The target is a bacterial nucleotidyltransferase domain-containing protein.

Target sequence: MPVKSLNSSVLKWPKRQEIFDVLSHWVQKTINSRSDIQKIGYFGSFARNDWGPGSDLDLIVIVNDAVEPFGRRSLGRDVLELPVSVDLLIFTMDEWRRHEKMNSRFYKTIQNEVVWIYEAG

Starting binder sequence: KKKKKKKLSKKEKKIIKRLKILLLKRMKAFNRSFREVKYIFIERELEAASGDIDPDDIKEIQAAADRFYKLRAIFEKVRPFFRKMYEFLEKLLQ

The predicted pose of the binder on its target:
């Protein structure tokens, strides 16, 4: 018996609206379940409207504080059940401010592309 | 004149579906590898902003990050090829 079903992964590439409907639902659930979220946005190929099969959905979340190292942070759930990979970047406000102050290559990339879909206050 | 198959067997369709899955997995693996390297440069840029780091060292880290993003852009040029291959395999299943 195979460990993976070959048929379970044969999917049509999702429409942009389907992805953003799921994203909108996820954003509401996330901000309702925690109070430390300052900003949520998307960037990358989806923000540039040049995505295709295998593209990531790039998300950025700014929070007050975090205990885990940058590369291991999560919000405790997977927001997308579609075959689109999600790259979820979680920064603290202090880390985000540091990227801004040094005008990092990453910060410049985000500033050119990001669409903020939630901002606290 | 050469003959064309008009119908795919159940076995042939299963193989083609498997090839579609493998194609998507290969592209996702490329994205994962570049994501991991991206995280390294994000953290290095943060570390460069901390304490006693020479401004010239900051420039070197930023230059390395720029080179990395240039290399990733080259790999992003293969996405249209993967899209065409994926669409071809979908047509075979119709």
């Amino acid at each position: 018996m195979p460990v993976k079903s070959l048929n379970s992964s044969v999917l049509k590439w999702p429409k942009r609206q389907e992805i953003f409907d799921v994203l909108s639902h996820w954003v509401q659930k996330t901000i309702n379940s925690r109070s430390d979220i300052q900003k949520i946005g998307y960037f990358g190929s989806f923000a540039r409207n040049d995505w295709g099969p295998g593209s990531d959905l790039d998300l950025i979340v700014i929070v007050n504080d975090a205990v885990e190292p940058f590369g291991r942070r999560s919000l405790g759930r997977d927001v997308l059940e579609l075959p689109v990979s999600v790259d979820l970047l979680i920064f603290t406000m202090d880390e985000w401010r540091r990227h801004e102050k040094m005008n990092s290559r990453f910060y410049k990339t985000i500033q050119n592309e990001v669409v903020w879909i939630y901002e606290a206050g | 004149k050469k003959k064309k198959k008009k119908k795919l067997s159940k076995k042939e369709k299963k193989i083609i579906k498997r090839l579609k899955i493998l194609l998507l997995k290969r592209m996702k693996a490329f994205n994962r590898s570049f994501r991991e390297v991206k995280y390294i440069f994000i953290e290095r840029e943060l570390e460069a902003a901390s304490g006693d780091i020479d401004p010239d060292d900051i420039k070197e880290i930023q230059a390395a990050a720029d080179r990395f993003y240039k290399l990733r852009a080259i790999f992003e040029k293969v996405r249209p090829f993967f899209r065409k291959m994926y669409e071809f395999l979908e047509k075979l299943l119709q």

All structures and binding changes described here are computed predictions, not measurements.

## Design 1: p.Tyr86Pro

The replacement p.Tyr86Pro, in binder helix 2, is predicted to weaken binding. Tyrosine hydrogen-bonds to the target's Leu11 backbone and rests against its Pro53; with proline, the binder cannot be placed reliably. Proline lacks the hydroxyl and may also distort the helix. The starting design remains the incumbent, the best so far.

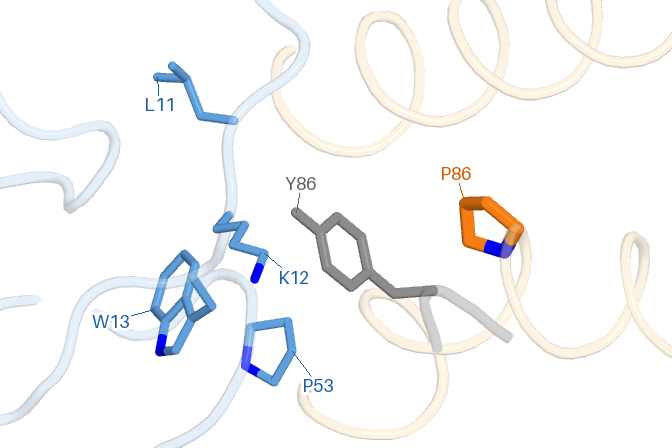
p.Tyr86Pro overlaid on the earlier pose, with the old side chain gray, the new one orange, and target Leu11, Trp13 and Pro53 blue. Each close-up shows one of several predicted models, with close polar atoms joined by dashes; the text goes by what most predictions agree on, which may be fewer bonds.

## Design 2: p.Ile42Asp

In helix 1, p.Ile42Asp ranks far worse and is discarded. Isoleucine sits among target Phe70, Leu89, Phe91 and Phe106. Burying a carboxylate in this hydrophobic patch is probably costly, and no dependable binding arrangement emerges.

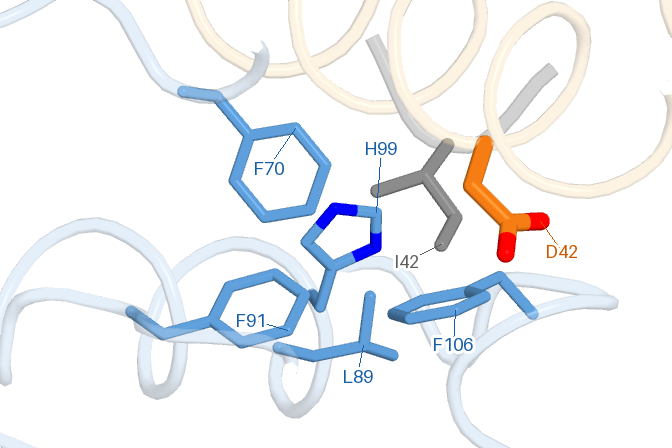
p.Ile42Asp with target Phe70, Leu89, Phe91 and Phe106.

## Design 3: p.Lys28Leu

Predicted binding is stronger with p.Lys28Leu in helix 1, and this design becomes the incumbent. Lysine only grazes target Ser85, whereas leucine lies against target Gly54, whose backbone also gains a hydrogen bond from binder Arg79. Glycine leaves the main chain accessible, and a compact nonpolar group may cover it better than a flexible, charged one.

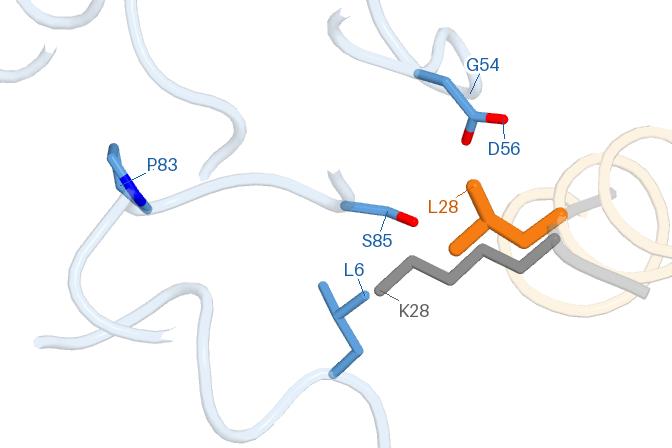
p.Lys28Leu with target Gly54, Asp56 and Ser85.

## Design 4: p.Lys17Asn, p.Asn31Asp, p.Asp66Tyr

Together, p.Lys17Asn and p.Asn31Asp in helix 1 and p.Asp66Tyr in helix 2 are strongly disfavored by the calculation. In the incumbent, binder Asn31 hydrogen-bonds to the target's Gly54 backbone beside its Asp56, binder Asp66 pairs with target Arg105, and binder Lys17 makes no lasting contact. Aspartate at 31 would remove a hydrogen-bond donor and bring like charges together, but the new pose is uncertain and no replacement can be singled out.

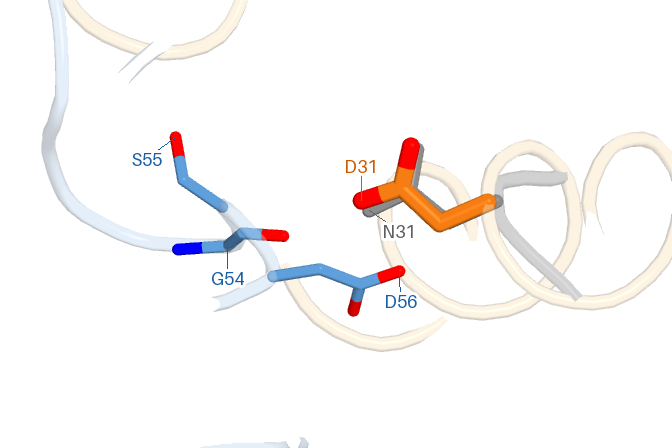
p.Asn31Asp with target Gly54, Ser55 and Asp56.

## Design 5: p.Glu45Phe

The helix 1 replacement p.Glu45Phe ranks worse than the incumbent. Glutamate hydrogen-bonds to the backbone of target Arg105 and Phe106. Phenylalanine touches target Met102 and Ser104 but cannot make those bonds, and its packing apparently fails to compensate.

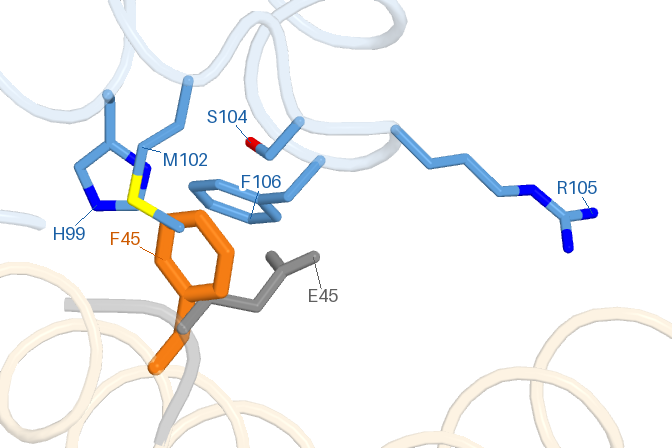
p.Glu45Phe with target Met102, Ser104, Arg105 and Phe106.

## Design 6: p.Asn31Pro, p.Leu46Val, p.Ala49Glu

Predicted binding is much weaker when helix 1 carries p.Asn31Pro, p.Leu46Val and p.Ala49Glu. The original residues contact, respectively, target Gly54 and Asp56, Glu95 and His99, and Arg98 and Met102. The variant has no trustworthy pose. Proline within the helix is a plausible cause, though its effect is not isolated.

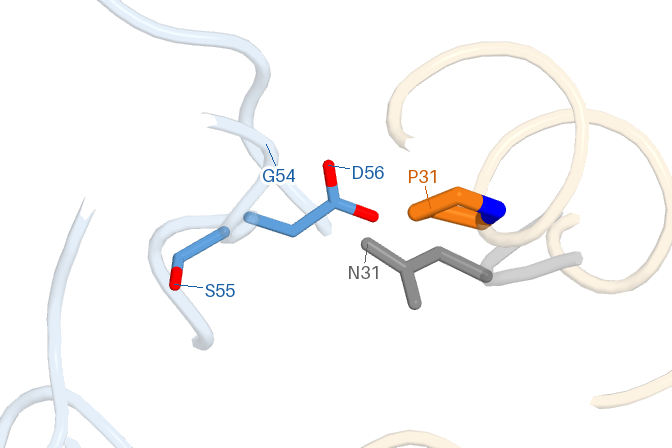
p.Asn31Pro with target Gly54, Ser55 and Asp56.

## Design 7: p.Glu45Lys

The charge reversal p.Glu45Lys is disfavored by the calculation. Lysine merely brushes target His99, Met102 and Ser104, and glutamate's bonds to the target backbone disappear. Phenylalanine forfeits the same bonds, suggesting that a hydrogen-bond acceptor suits this position in the incumbent.

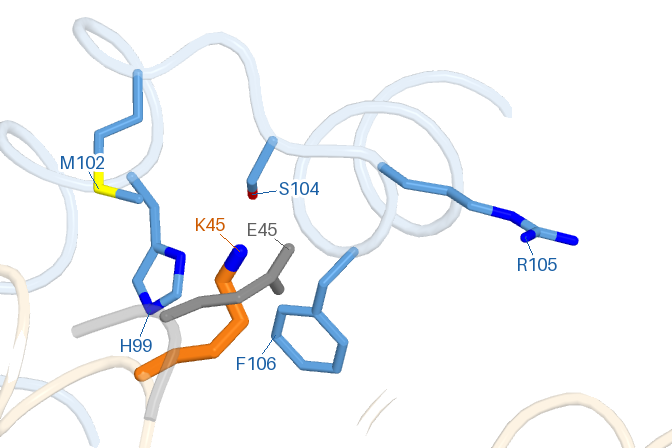
p.Glu45Lys with target His99, Met102, Ser104 and Arg105.

## Design 8: p.Leu46Val

On its own, p.Leu46Val is predicted to weaken binding. The shorter valine keeps contact with target His99 but loses target Glu95, while neighboring binder Glu45 loses its hydrogen bonds to the target backbone. Leucine's reach may help seat this end of helix 1.

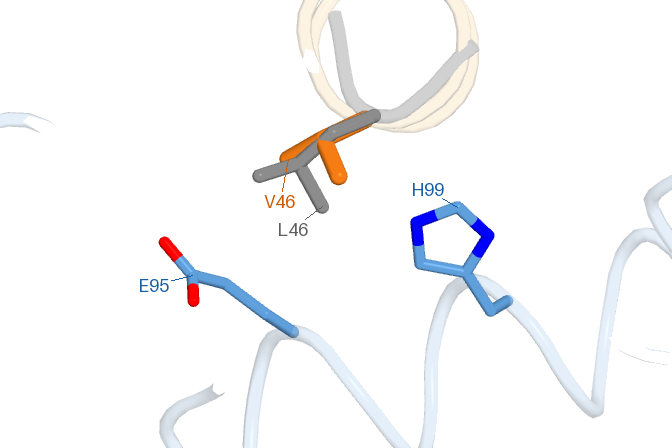
p.Leu46Val with target Glu95 and His99.

## Design 9: p.Asn31Asp, p.Phe82Arg, p.Tyr86Ile

Combining p.Asn31Asp with p.Phe82Arg and p.Tyr86Ile, both in helix 2, ranks far worse, so the incumbent stands. Binder Tyr86 lies against target Pro53, while binder Phe82 has no consistent partner. Without a reliable model of the new complex, the cause is unresolved, although p.Asn31Asp again would place an acid near target Asp56.

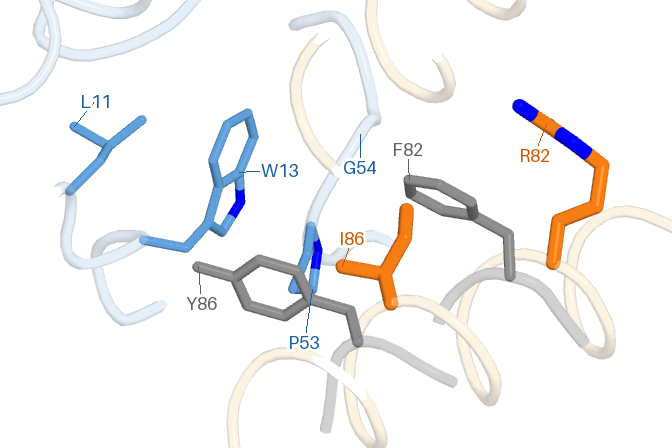
p.Tyr86Ile and p.Phe82Arg overlaid on the earlier pose, with target Leu11, Trp13 and Pro53.

## Design 10: p.Tyr39His

The calculation favors p.Tyr39His in helix 1, and it is carried forward. Histidine preserves tyrosine's hydrogen bond to target Asp87 while giving up packing against target Phe70 and Leu89. Nearby, binder Lys38 gains a salt bridge to target Asp58, and binder Phe41 and Leu46 reach target Phe106 and Phe70, respectively. The smaller ring may let its neighbors settle closer.

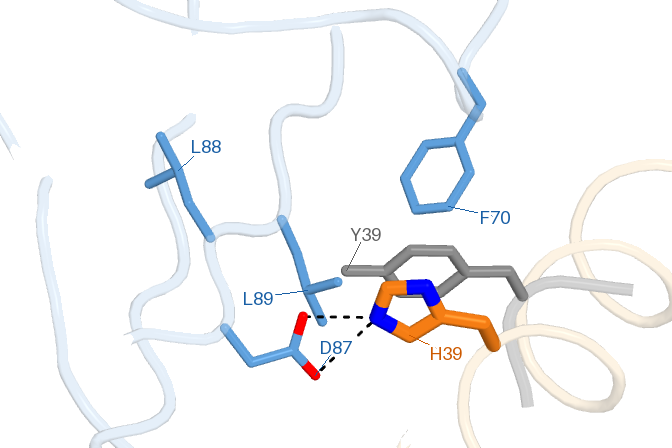
p.Tyr39His with target Phe70, Asp87 and Leu89.

## Design 11: p.Lys38Arg

With p.Lys38Arg in helix 1, predicted binding is weaker. Arginine keeps both salt bridges, to target Asp58 and Asp87, and adds contact with target Phe43. However, binder Phe41 and Leu46 lose packing against target Phe106 and Phe91, and binder Tyr69 loses its bond to the target's Arg105 backbone. The bulkier guanidinium group may shift the surrounding interface.

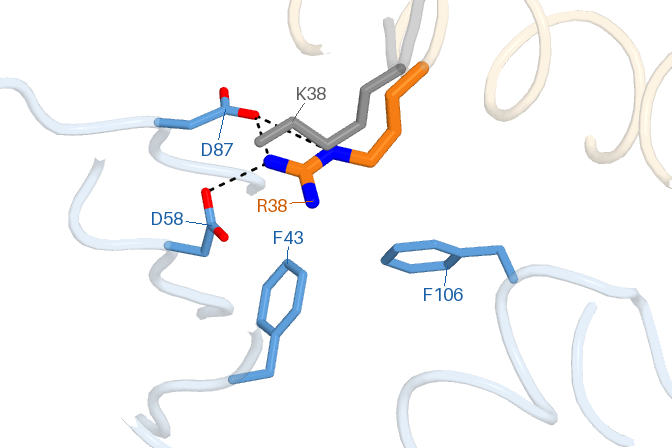
p.Lys38Arg with target Phe43, Asp58 and Asp87.

## Design 12: p.Ser50Ala, p.Tyr86Trp, p.Phe88His

The design with p.Ser50Ala in helix 1 and p.Tyr86Trp and p.Phe88His in helix 2 ranks better and becomes the incumbent. Tryptophan gives up tyrosine's hydrogen bonds to the backbone of target Leu11 and Trp13, and rests against target Leu11 and Pro53. Binder position 50 still only skims target Arg98, and position 88 has no stable contact before or after. The broader ring may suit this nonpolar surface, but the gain belongs to all three replacements together.

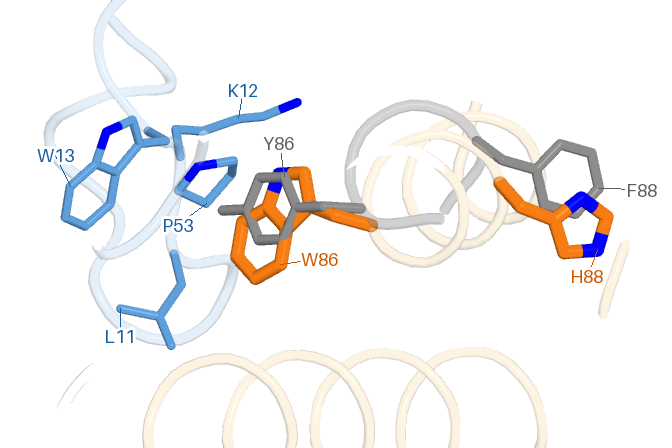
p.Tyr86Trp and p.Phe88His with target Leu11, Trp13 and Pro53.

## Design 13: p.Phe41Tyr, p.Ala65Asp, p.Glu76Arg

Introducing p.Phe41Tyr in helix 1 with p.Ala65Asp and p.Glu76Arg in helix 2 is predicted to strengthen binding, and all three are kept. Binder Tyr41 retains contact with target Phe106. Binder Asp65 turns simple packing against target Arg105 into a salt bridge, as binder Asp66 loses its own. Position 76 switches its salt bridge from target Arg48 to target Asp50, although it now lies near the like charge of Arg48. Charge pairing may improve overall, but the contributions cannot be separated.

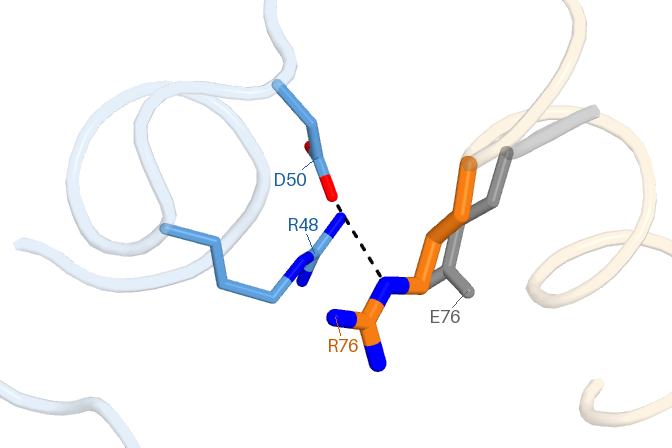
p.Glu76Arg with target Arg48 and Asp50.

## Design 14: p.Ile21Leu

Predicted binding is essentially unchanged by p.Ile21Leu in helix 1, and the incumbent stays. Isoleucine touches target Leu6 and Leu11, whereas leucine finds no persistent partner, suggesting that this packing contributes little.

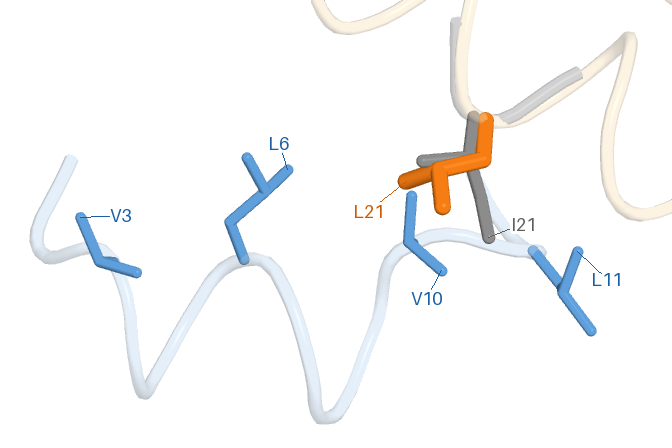
p.Ile21Leu with target Leu6, Val10 and Leu11.

## Design 15: p.Lys3Leu, p.Arg32Lys, p.Lys38Arg

The calculation strongly disfavors p.Lys3Leu, in a loop, combined with p.Arg32Lys and p.Lys38Arg in helix 1. Positions 3 and 32 lack regular target contacts in either form. Arginine at 38 again keeps both salt bridges and touches target Phe43, while binder Arg35 loses hydrogen bonds to target Ser85 and Val86. Design 11 implicates p.Lys38Arg, but the contacts do not clearly explain the larger drop.

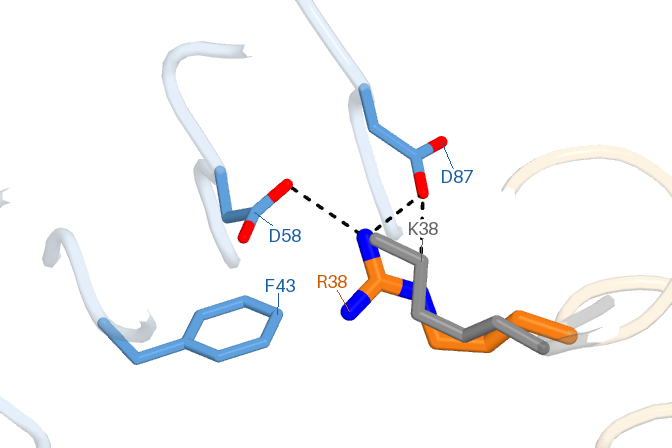
p.Lys38Arg beside target Phe43, Asp58 and Asp87.

## Design 16: p.Asn31His, p.Lys38Leu, p.Leu46Ala

The helix 1 set p.Asn31His, p.Lys38Leu and p.Leu46Ala ranks far worse. Histidine bonds to the target backbone at Asp56 instead of Gly54. Leucine at 38 trades two salt bridges for contact with target Phe106, and alanine at 46 surrenders nearly all packing against target Phe70, Phe91 and Glu95. Lost charge pairing and lost packing may both contribute.

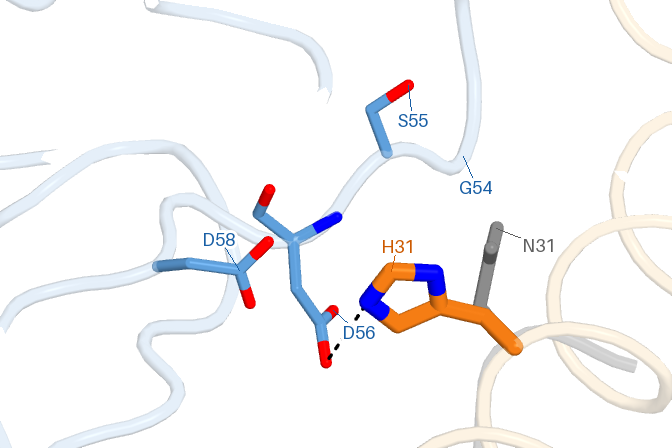
p.Asn31His with target Gly54, Ser55 and Asp56.

## What the target asks of a binder

Design 13 is the best overall, with predicted binding far stronger than at the start. It carries p.Lys28Leu, p.Tyr39His, p.Phe41Tyr, p.Ser50Ala, p.Ala65Asp, p.Glu76Arg, p.Tyr86Trp and p.Phe88His.

Final binder sequence: KKKKKKKLSKKEKKIIKRLKILLLKRMLAFNRSFREVKHIYIERELEAAAGDIDPDDIKEIQAADDRFYKLRAIFRKVRPFFRKMWEHLEKLLQ

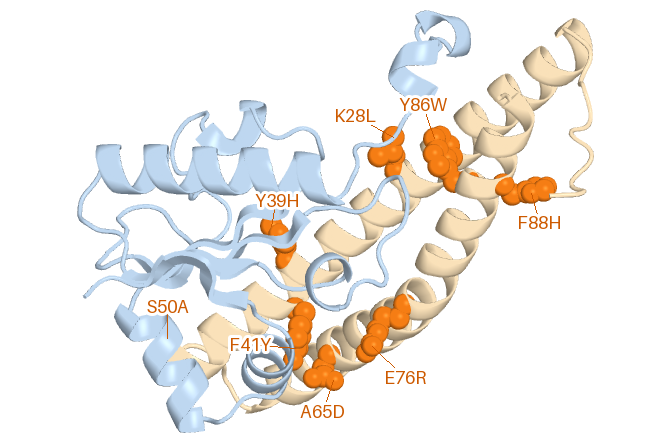
The final complex, with the target pale blue, the binder pale orange, and side chains that differ from the start as orange spheres.

The predictions favor a hydrophobic anchor on helix 1, with binder Ile42 and Leu46 against the target patch around Phe70 and Phe91, and a further nonpolar contact from binder Leu28 to target Gly54. Between these, they favor hydrogen-bond donors and positive charges: binder Asn31 for the target backbone, and binder Arg35, Lys38 and His39 for target Asp56, Asp58 and Asp87. On helix 2, they favor an acid at 65 facing target Arg105, a base at 76 facing target Asp50, and a large aromatic ring at 86 over target Pro53, though these preferences rest on grouped replacements.

The predictions argue against aspartate at 42, shorter side chains at 46, arginine at 38, phenylalanine or lysine in place of binder Glu45, and proline at helical contact sites. Binder Asn31 is best retained, since every design replacing it ranks far worse, albeit always alongside other changes.